# Designing a minibinder against a ribonuclease inhibitor-like protein

A tryptophan sits in a loop just past a short strand of the target, with aspartates close by. The target is ribonuclease inhibitor-like isoform X3 from Boreoeutheria, possibly a single domain of it, and the binder is an 84-residue miniprotein.

Target sequence: MGLKLLCEGLKQPDCHLKDLALWTCHLSGACCQDLCNALYTNEHLRDLDFSDNALGDEGMRVLCEGLKCPCCKLQTLWLAECHLTDACCGALASVLNRDENLTLLDLSGNDLKDFGVQMLCDALIHPICKLQTFYLDTDPSREDAFRKMEVLKMSKPGICCLRECLI

Starting binder: SNEPEYVLVISELRPDGSRPRLLFARIPADDLELVKADVERWRERFGDDPDSPFNPKHHEAEFMSYEEFVRRLGKGEVDRIFGR

Co-folded model of the target and the binder:
């Protein structure tokens, strides 16, 4: 896959791409360093759909380093079915505590449990966070996660958290 | 969307004649000519690499209006790609 060379294009100062979909491209966590490096310099990308790729927790940690860069102006990030667990939620929470650009984060179809959901919900109530839409599965770990989601809704009454109702 | 939009589609040119689509970029109308210039510069810089998505021997880059994209793929497939 030519993702490394696509990322070289994204690093160009005059790159005008804003909305990029790479879903189901059989990408692995190994490509995340190239994308991280592009995010350090690209200030134009707004929407990235990386869903249905085997990113994994280590890939997510690497990507999070790019997402924390002040140059990164990403507004929507789709990470559905990316093989993520609680292990990456510390890194994700660190992004959410600093980021004022993301309005949508999709983490559905991953294996997040109560501990990871709690970390993310605690980060989402931070005043800097502008997230308006946060998709997450609420099935086997739901009892404690549901309570944290209710606290989140009290703190951010306009936040949308249910993917199932929107089709 | 309030204004016409375009789509950049990059497809692989496989020896068996199939052309799987690898990448989609949604482009506001005001940016169309700028993105076309991006692709031309990237083809010049990266187009000789056989792994490059900009190598015209192995990949095709096509720009089309959003309406044409819907007509070619069907609304259901386009909604999977962009409508989420």

All structures and effects on binding here are a computational model's estimates, and none has been measured.

At the start, the binder's second strand pairs with the target's strand at Asp19 and Ala21. Its first helix lies along the target's stretch from Glu8 to Lys18, and its C-terminal helix meets the target's Trp23. Each trial mutates the incumbent, the best design so far, and is compared with it.

## The paired strand and the first helix

Trial 1. The binder's strand residue Ala25 only grazes the target's Leu17 and Asp19, while its helix residue Trp42 rests on the target's Gly9, Cys15 and Leu17. Is Ala25Arg with Trp42Met harmful or helpful to the complex?

Result: Harmful, by prediction, and the starting design stays. The variant has no reliable docking position. Arginine may crowd the strand pairing, and methionine lacks tryptophan's broad flat face, but either mutation could be responsible.

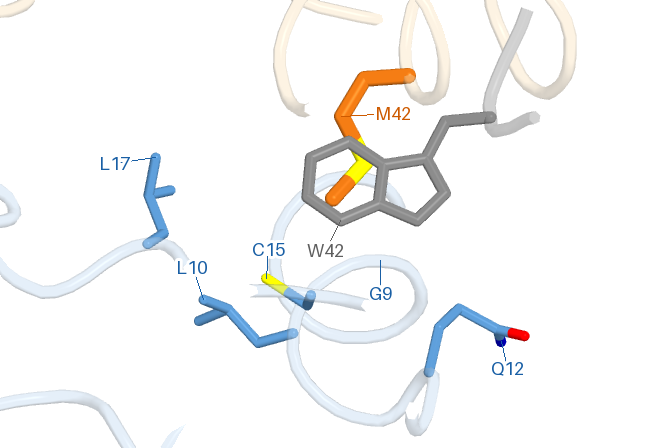
Trp42Met, with the old side chain in gray, the new one in orange and the target's Gly9, Leu10, Gln12, Cys15 and Leu17 in blue. Dashes in these pictures mark polar contacts in a single prediction; some don't hold up in repeat predictions, and the text doesn't count them.

Trial 2. Ala25Ser alone changes the same binder alanine, which skims the target's Leu17 and Asp19. What do you predict for complex formation?

Result: It is predicted to be favoured, and the variant becomes the incumbent. Serine hydrogen-bonds to the backbone of the target's Asp19, although the binder's Pro53 leaves the target's Gly2. A hydroxyl probably secures the strand edge while adding very little bulk.

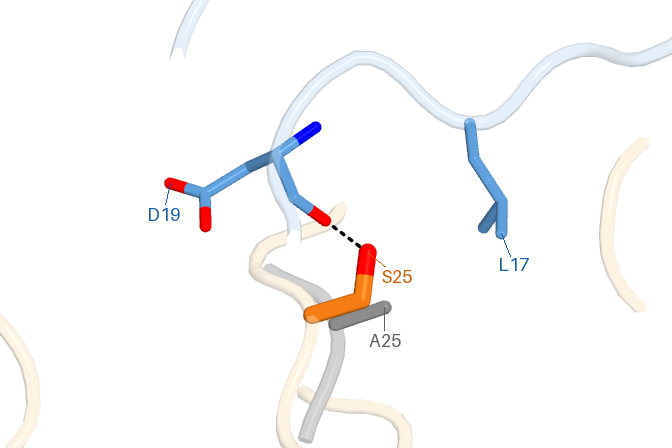
Ala25Ser beside the target's Leu17 and Asp19.

Trial 3. The binder's strand residue Arg26 lies against the target's Asp19 and forms a salt bridge with it; Phe69, in the binder's second helix, makes no lasting target contact. With Arg26Lys and Phe69Ala, does binding drop?

Result: No, predicted binding climbs sharply, and both mutations carry forward. Lys26 still lies against Asp19, with a backbone hydrogen bond in place of the salt bridge, and Ala69 stays off the target. The binder's Arg84 gains packing and a salt bridge with the target's Asp49, while its Phe24 stops packing on the target's Ala21. The binder may settle better overall, but neither mutation can be credited alone.

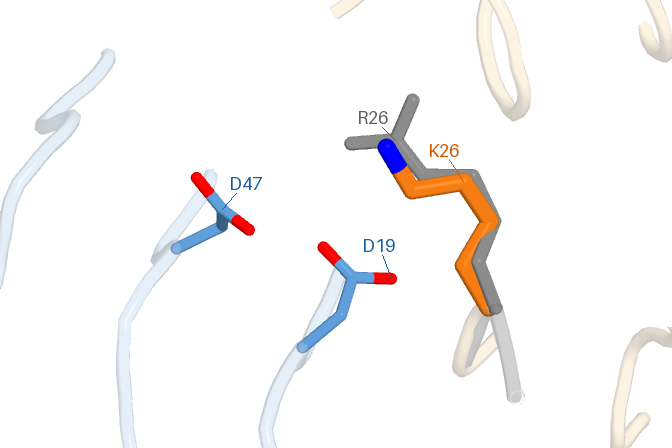
Arg26Lys near the target's Asp19 and Asp47.

Trial 4. The binder's Ser25 hydrogen-bonds to the backbone of the target's Asp19. Does Ser25Asn harm or help?

Result: It is predicted to do great harm and is discarded. Asparagine keeps that bond and adds packing on the target's Leu17. However, the binder's Lys26 loses its backbone bond to Asp19, and its Arg84 no longer packs on the target's Asp49. The larger side chain probably nudges the strands out of alignment.

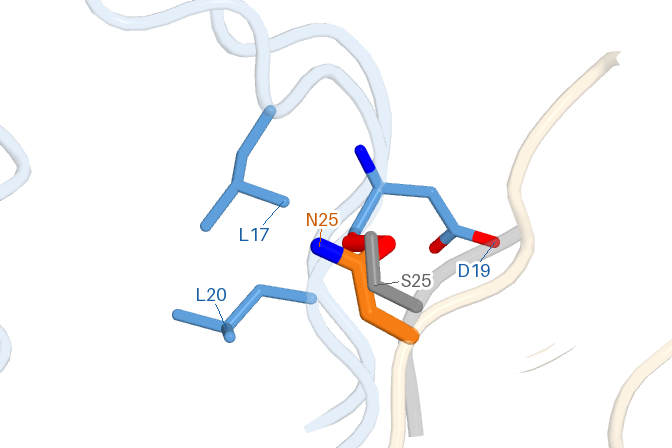
Ser25Asn with the target's Leu17, Asp19 and Leu20.

Trial 5. Asp38, in the binder's first helix, lies against the target's His16 and hydrogen-bonds to its side chain and backbone, close to the like charge of the target's Asp14. How should Asp38Arg affect complex formation?

Result: It is predicted to be strongly disfavoured, and Asp38 stays. No dependable arrangement of the complex emerges. Reversing the charge might seem to suit Asp14, but the short carboxylate's hydrogen bonds to His16 probably matter more, and arginine cannot accept them in the same way.

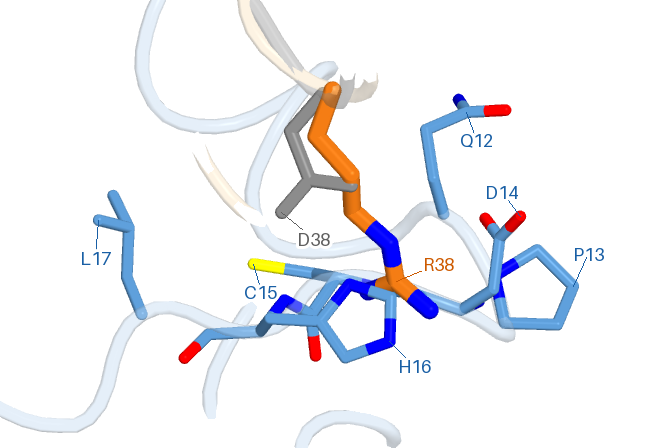
Asp38Arg laid onto the earlier design's pose, beside the target's loop from Gln12 to Leu17.

## The C-terminal helix and the binder's loops

Trial 6. Arg80, in the binder's C-terminal helix, leans on the target's Trp23 and forms a salt bridge with the target's Asp49. Does binding fall with Arg80Ser?

Result: Yes, it falls in the prediction, so the incumbent stands. Serine still touches Trp23, and the binder's Pro53 returns to the target's Gly2, but the salt bridge is gone. A long, positive side chain probably suits an aromatic ring with an acid next door.

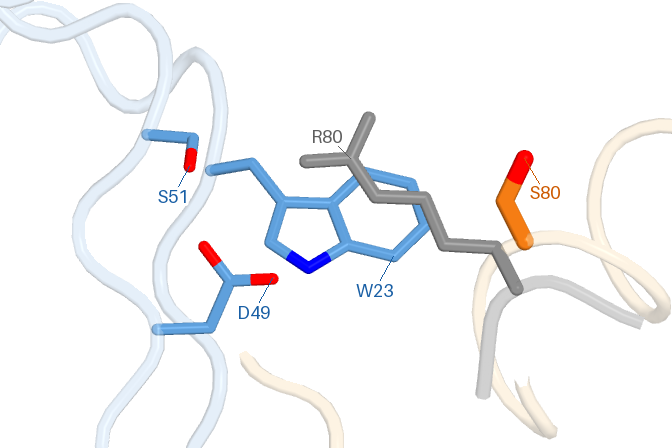
Arg80Ser near the target's Trp23, Asp49 and Ser51.

Trial 7. The binder's loop residue Phe54 sits on the target's Leu6. Is Phe54Thr a help or a hindrance?

Result: A predicted hindrance, and it is not kept. Threonine meets the target's Lys4 and Leu5 instead, and the binder's Lys26 stops packing on the target's Asp19. A small polar residue likely covers the leucine less well than a phenyl ring, letting the binder shift.

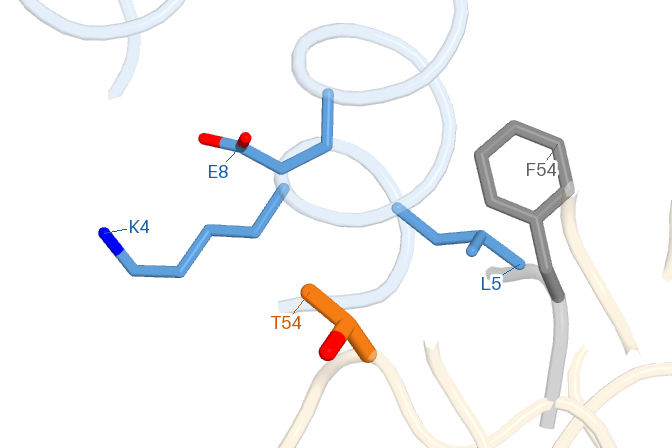
Phe54Thr, with the old binder laid onto the new pose, near the target's Lys4, Leu5 and Glu8.

Trial 8. The binder's terminal Arg84 forms salt bridges with the target's Asp19 and Asp49, and packs against that Asp49 and the target's Trp78. What does Arg84Tyr do to complex formation?

Result: The model disfavours it, and Arg84 remains. Tyrosine finds no lasting contact with the target. Without a positive charge, the end of the chain probably has little to hold it to this acidic patch.

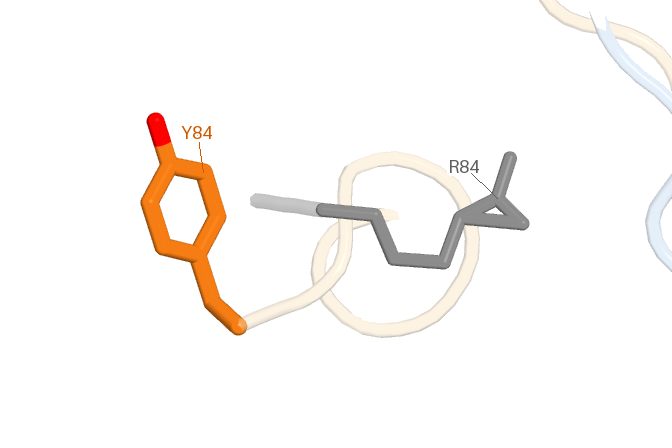
Arg84Tyr, with the old binder laid onto the new pose and no target residue close enough to draw.

Trial 9. The binder's loop residue Arg21 touches the target's Trp23 and hydrogen-bonds to its backbone, whereas the binder's Pro28, also in a loop, has no stable contact. Do Arg21Pro and Pro28Lys together weaken binding?

Result: No, predicted binding rises, and this variant becomes the incumbent. Neither new residue holds on to the target, so the contacts do not explain the gain. Proline might stiffen the approach to the pairing strand, but the two mutations are not separated.

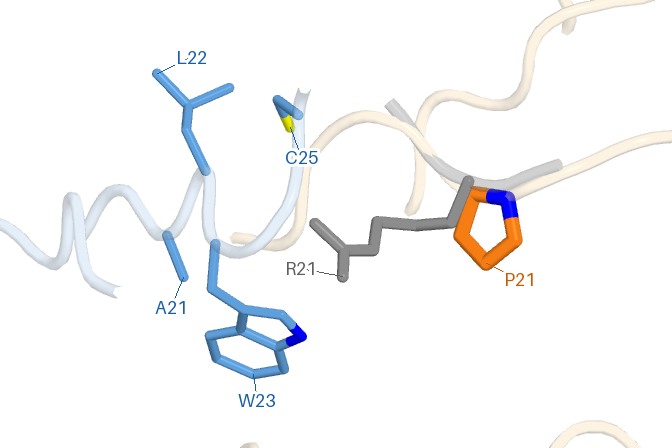
Arg21Pro near the target's Ala21, Leu22, Trp23 and Cys25.

Trial 10. Ser18 lies in a binder loop, with no consistent target contact. Is Ser18Thr harmful or helpful?

Result: Neither; it is predicted to be roughly neutral, and the incumbent is unchanged. Threonine also stays clear of the target, so its extra methyl group presumably has little to affect.

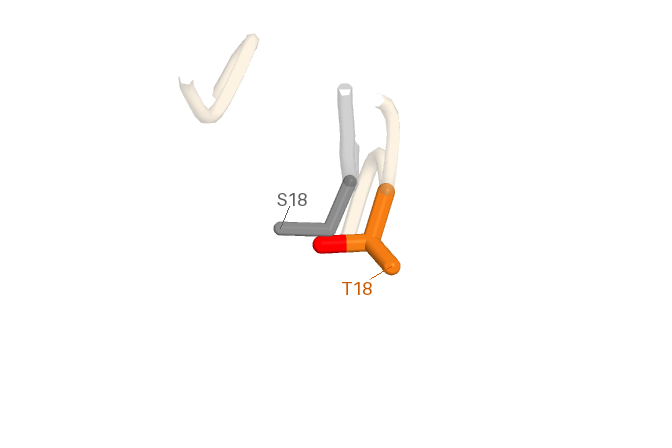
Ser18Thr, with no target residue near enough to draw.

## Along the target's first helix and the loop beyond

Trial 11. The binder's Ser25 bonds to the backbone of the target's Asp19, and Asp31, in its first helix, forms a salt bridge with the target's Lys18. What outcome do you expect from Ser25Lys with Asp31Thr?

Result: Complex formation is expected to suffer badly, and both mutations are dropped. The model cannot place the binder with confidence. Lysine may be too long for the strand edge, and threonine has no charge to pair with Lys18; their separate costs are unknown.

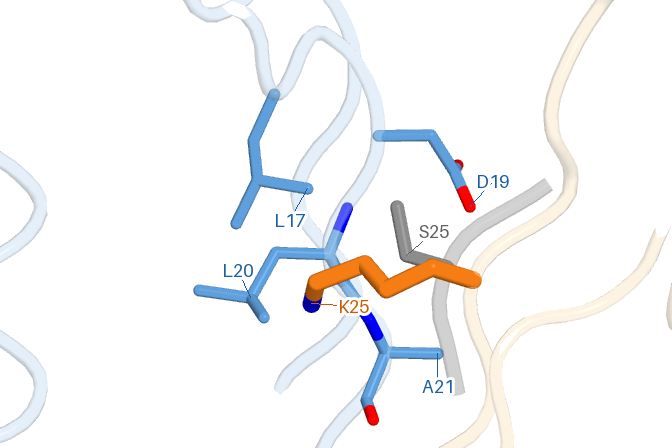
Ser25Lys laid onto the earlier design's pose, beside the target's Leu17, Asp19, Leu20 and Ala21.

Trial 12. Phe46, in the binder's first helix, rests against the target's Glu8. Does binding drop with Phe46Gln?

Result: Yes, modelled binding drops, so Phe46 stays. Glutamine contacts the target's Leu5 instead. The ring probably covers the nonpolar stem of Glu8 better than a flexible amide can.

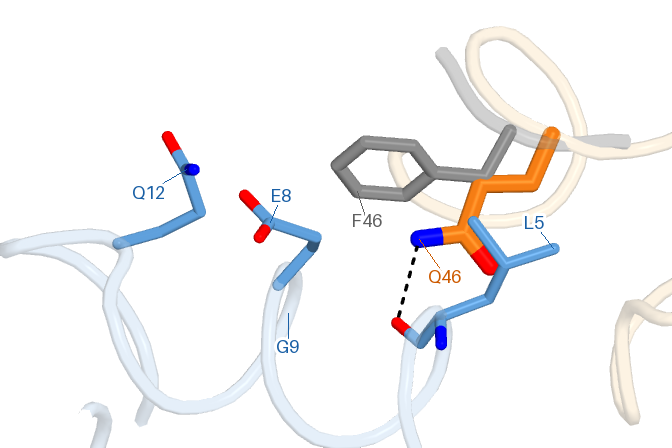
Phe46Gln by the target's Leu5, Glu8, Gly9 and Gln12.

Trial 13. The binder's Ser25 hydrogen-bonds to the backbone of the target's Asp19, and its helix residue Leu34 lies on the target's His16. Does Ser25Arg with Leu34Gln help or harm the complex?

Result: The predicted harm is severe, and the incumbent holds. The variant has no trustworthy binding position. Glutamine may give His16 poorer nonpolar cover. Still, every variant with a residue larger than serine at binder position 25 has fared worse, which suggests limited room there.

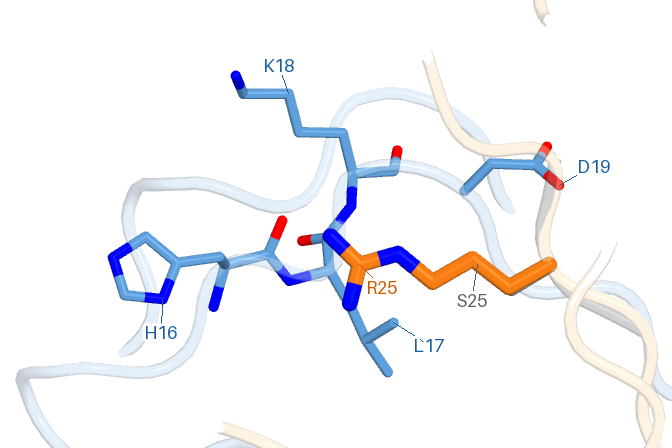
Ser25Arg laid onto the earlier design's pose, beside the target's His16, Leu17, Lys18 and Asp19.

## Around the target's tryptophans and N-terminus

Trial 14. In the incumbent, the binder's Arg80 packs against the target's Trp23, while its Arg84 touches the target's Trp23, Asp49 and Trp78 and forms a salt bridge with that aspartate. How will Arg80Tyr with Arg84Lys affect complex formation?

Result: It is predicted to be disfavoured, and both arginines stay. Tyr80 still meets Trp23. Lys84 keeps the salt bridge and the Trp78 contact but no longer packs on Trp23 or Asp49. Arginine's flat, charged tip may fit these rings better, though the cost cannot be assigned to either position.

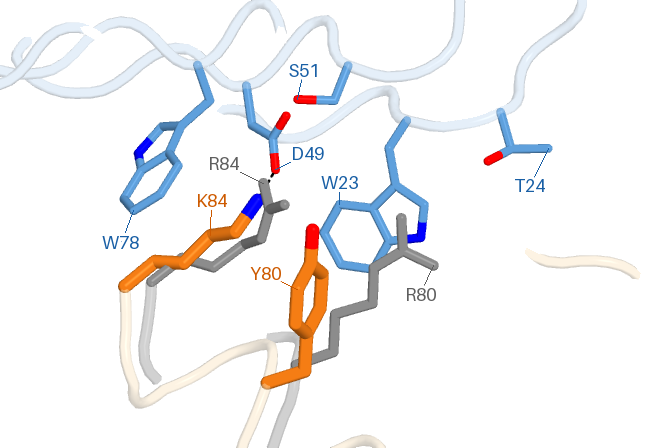
Arg80Tyr and Arg84Lys among the target's Trp23, Thr24, Asp49, Ser51 and Trp78.

Trial 15. On the binder's pairing strand, Leu22 touches the target's Met1, while Phe24 shares a backbone hydrogen bond with the target's Ala21 and packs on its Trp23. Do Leu22Trp and Phe24Met lower binding?

Result: Yes, predicted binding is lower, and neither is kept. The new tryptophan spreads over the target's Gly2, Leu3, Leu6, Leu22 and Cys25, and Met24 preserves the phenylalanine's contacts. The binder's Pro53 picks up the target's Gly2, but its Lys26 loses the backbone bond to the target's Asp19. The wider contact may come at the expense of strand pairing.

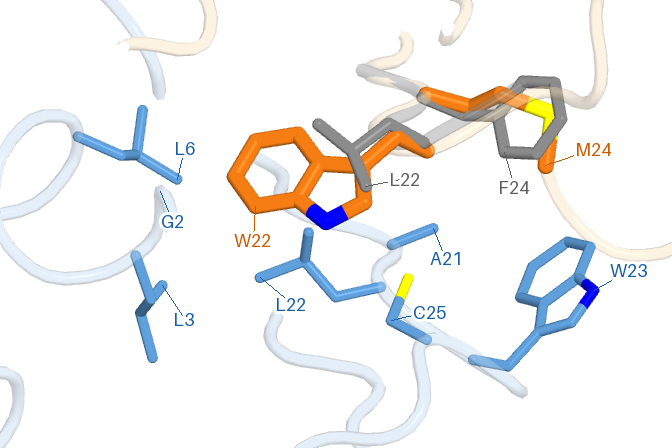
Leu22Trp and Phe24Met with the target's Gly2, Leu3, Leu6, Ala21, Leu22, Trp23 and Cys25.

Trial 16. The binder's loop residue Asp51 just brushes the target's Gly2, and its Arg84 engages the target's Trp23, Asp49 and Trp78. Is Asp51Ser with Arg84Ala good or bad for the complex?

Result: Bad, according to the model, so the incumbent remains. Ser51 merely grazes the target's Leu5, and Ala84 keeps no steady hold on the target. Losing arginine's charge and reach is the likelier cause, in line with Arg84Tyr, although Asp51Ser may contribute.

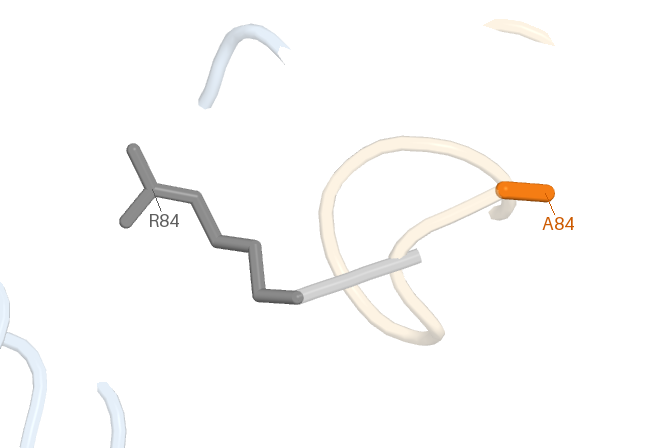
Arg84Ala, with the old binder laid onto the new pose and no target residue within drawing range.

Trial 17. The binder's Leu22 rests on the target's Met1, and its Lys26 lies against the target's Asp19 with a backbone hydrogen bond. What do you predict for Leu22Asp with Lys26Leu?

Result: Complex formation is predicted to be much less favourable, and both are rejected. Asp22 hardly reaches the target's Cys25. Leu26 packs on Asp19 without the hydrogen bond, and the binder's Pro53 gains contact with the target's Gly2. An acid beside a nonpolar patch and a hydrocarbon beside an acid could both loosen the strand.

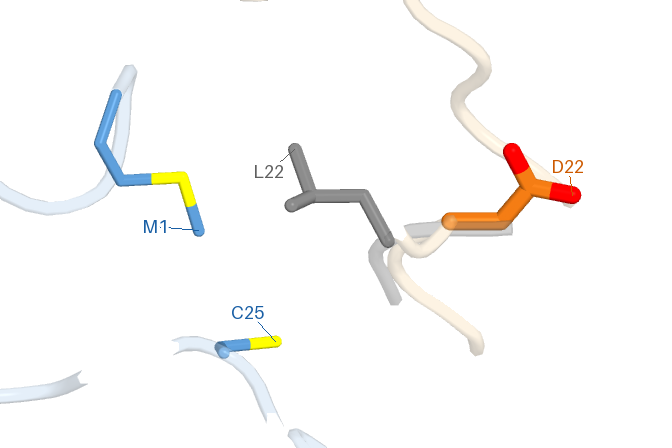
Leu22Asp near the target's Met1 and Cys25.

Trial 18. The binder's Arg80 lies against the target's Trp23. Does binding drop with Arg80Leu?

Result: Yes, it is computed to drop, and Arg80 stays. Leucine also packs on Trp23, so the contacts alone do not explain the loss. Since serine fares worse here too, as does the variant containing tyrosine, positive charge near the ring and neighbouring acids probably matters.

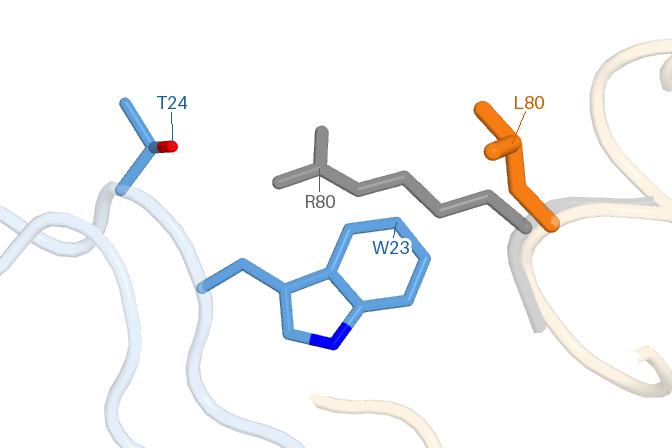
Arg80Leu beside the target's Trp23 and Thr24.

## What the target wants from a binder

The best design is the incumbent from trial 9, carrying Arg21Pro, Ala25Ser, Arg26Lys, Pro28Lys and Phe69Ala. It is predicted to bind far better than the start, with a confidently modelled interface.

Final binder: SNEPEYVLVISELRPDGSRPPLLFSKIKADDLELVKADVERWRERFGDDPDSPFNPKHHEAEFMSYEEAVRRLGKGEVDRIFGR

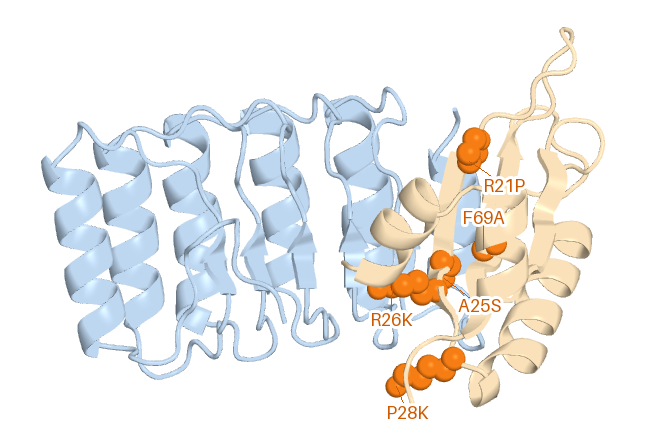
The final complex, with the target in pale blue, the binder in pale orange and side chains that differ from the start as orange spheres.

The predictions favour an undisturbed strand pairing, with the binder's Phe24, Ser25 and Lys26 hydrogen-bonded to the target's Ala21 and Asp19. Position 25 does best with a small hydroxyl side chain. The binder's Leu22 and Leu23 supply nonpolar packing alongside.

In the binder's first helix, the model favours a short acid, Asp38, at the target's His16 and an aromatic ring, Phe46, at the target's Glu8. The binder's Phe54 likewise covers the target's Leu6. The binder's Asp31, Leu34 and Trp42 also make contacts worth preserving, though they are only changed in pairs. At the binder's C-terminus, arginines at 80 and 84 are preferred for the patch formed by the target's Trp23, Asp49 and Trp78.

The predictions argue against bulk at binder position 25, charge reversal at 38, polar replacements for the phenylalanines at 46 and 54, and neutral residues at 80 or 84. Extra contacts are a poor bargain in these models when the strand's backbone bonding is lost with them.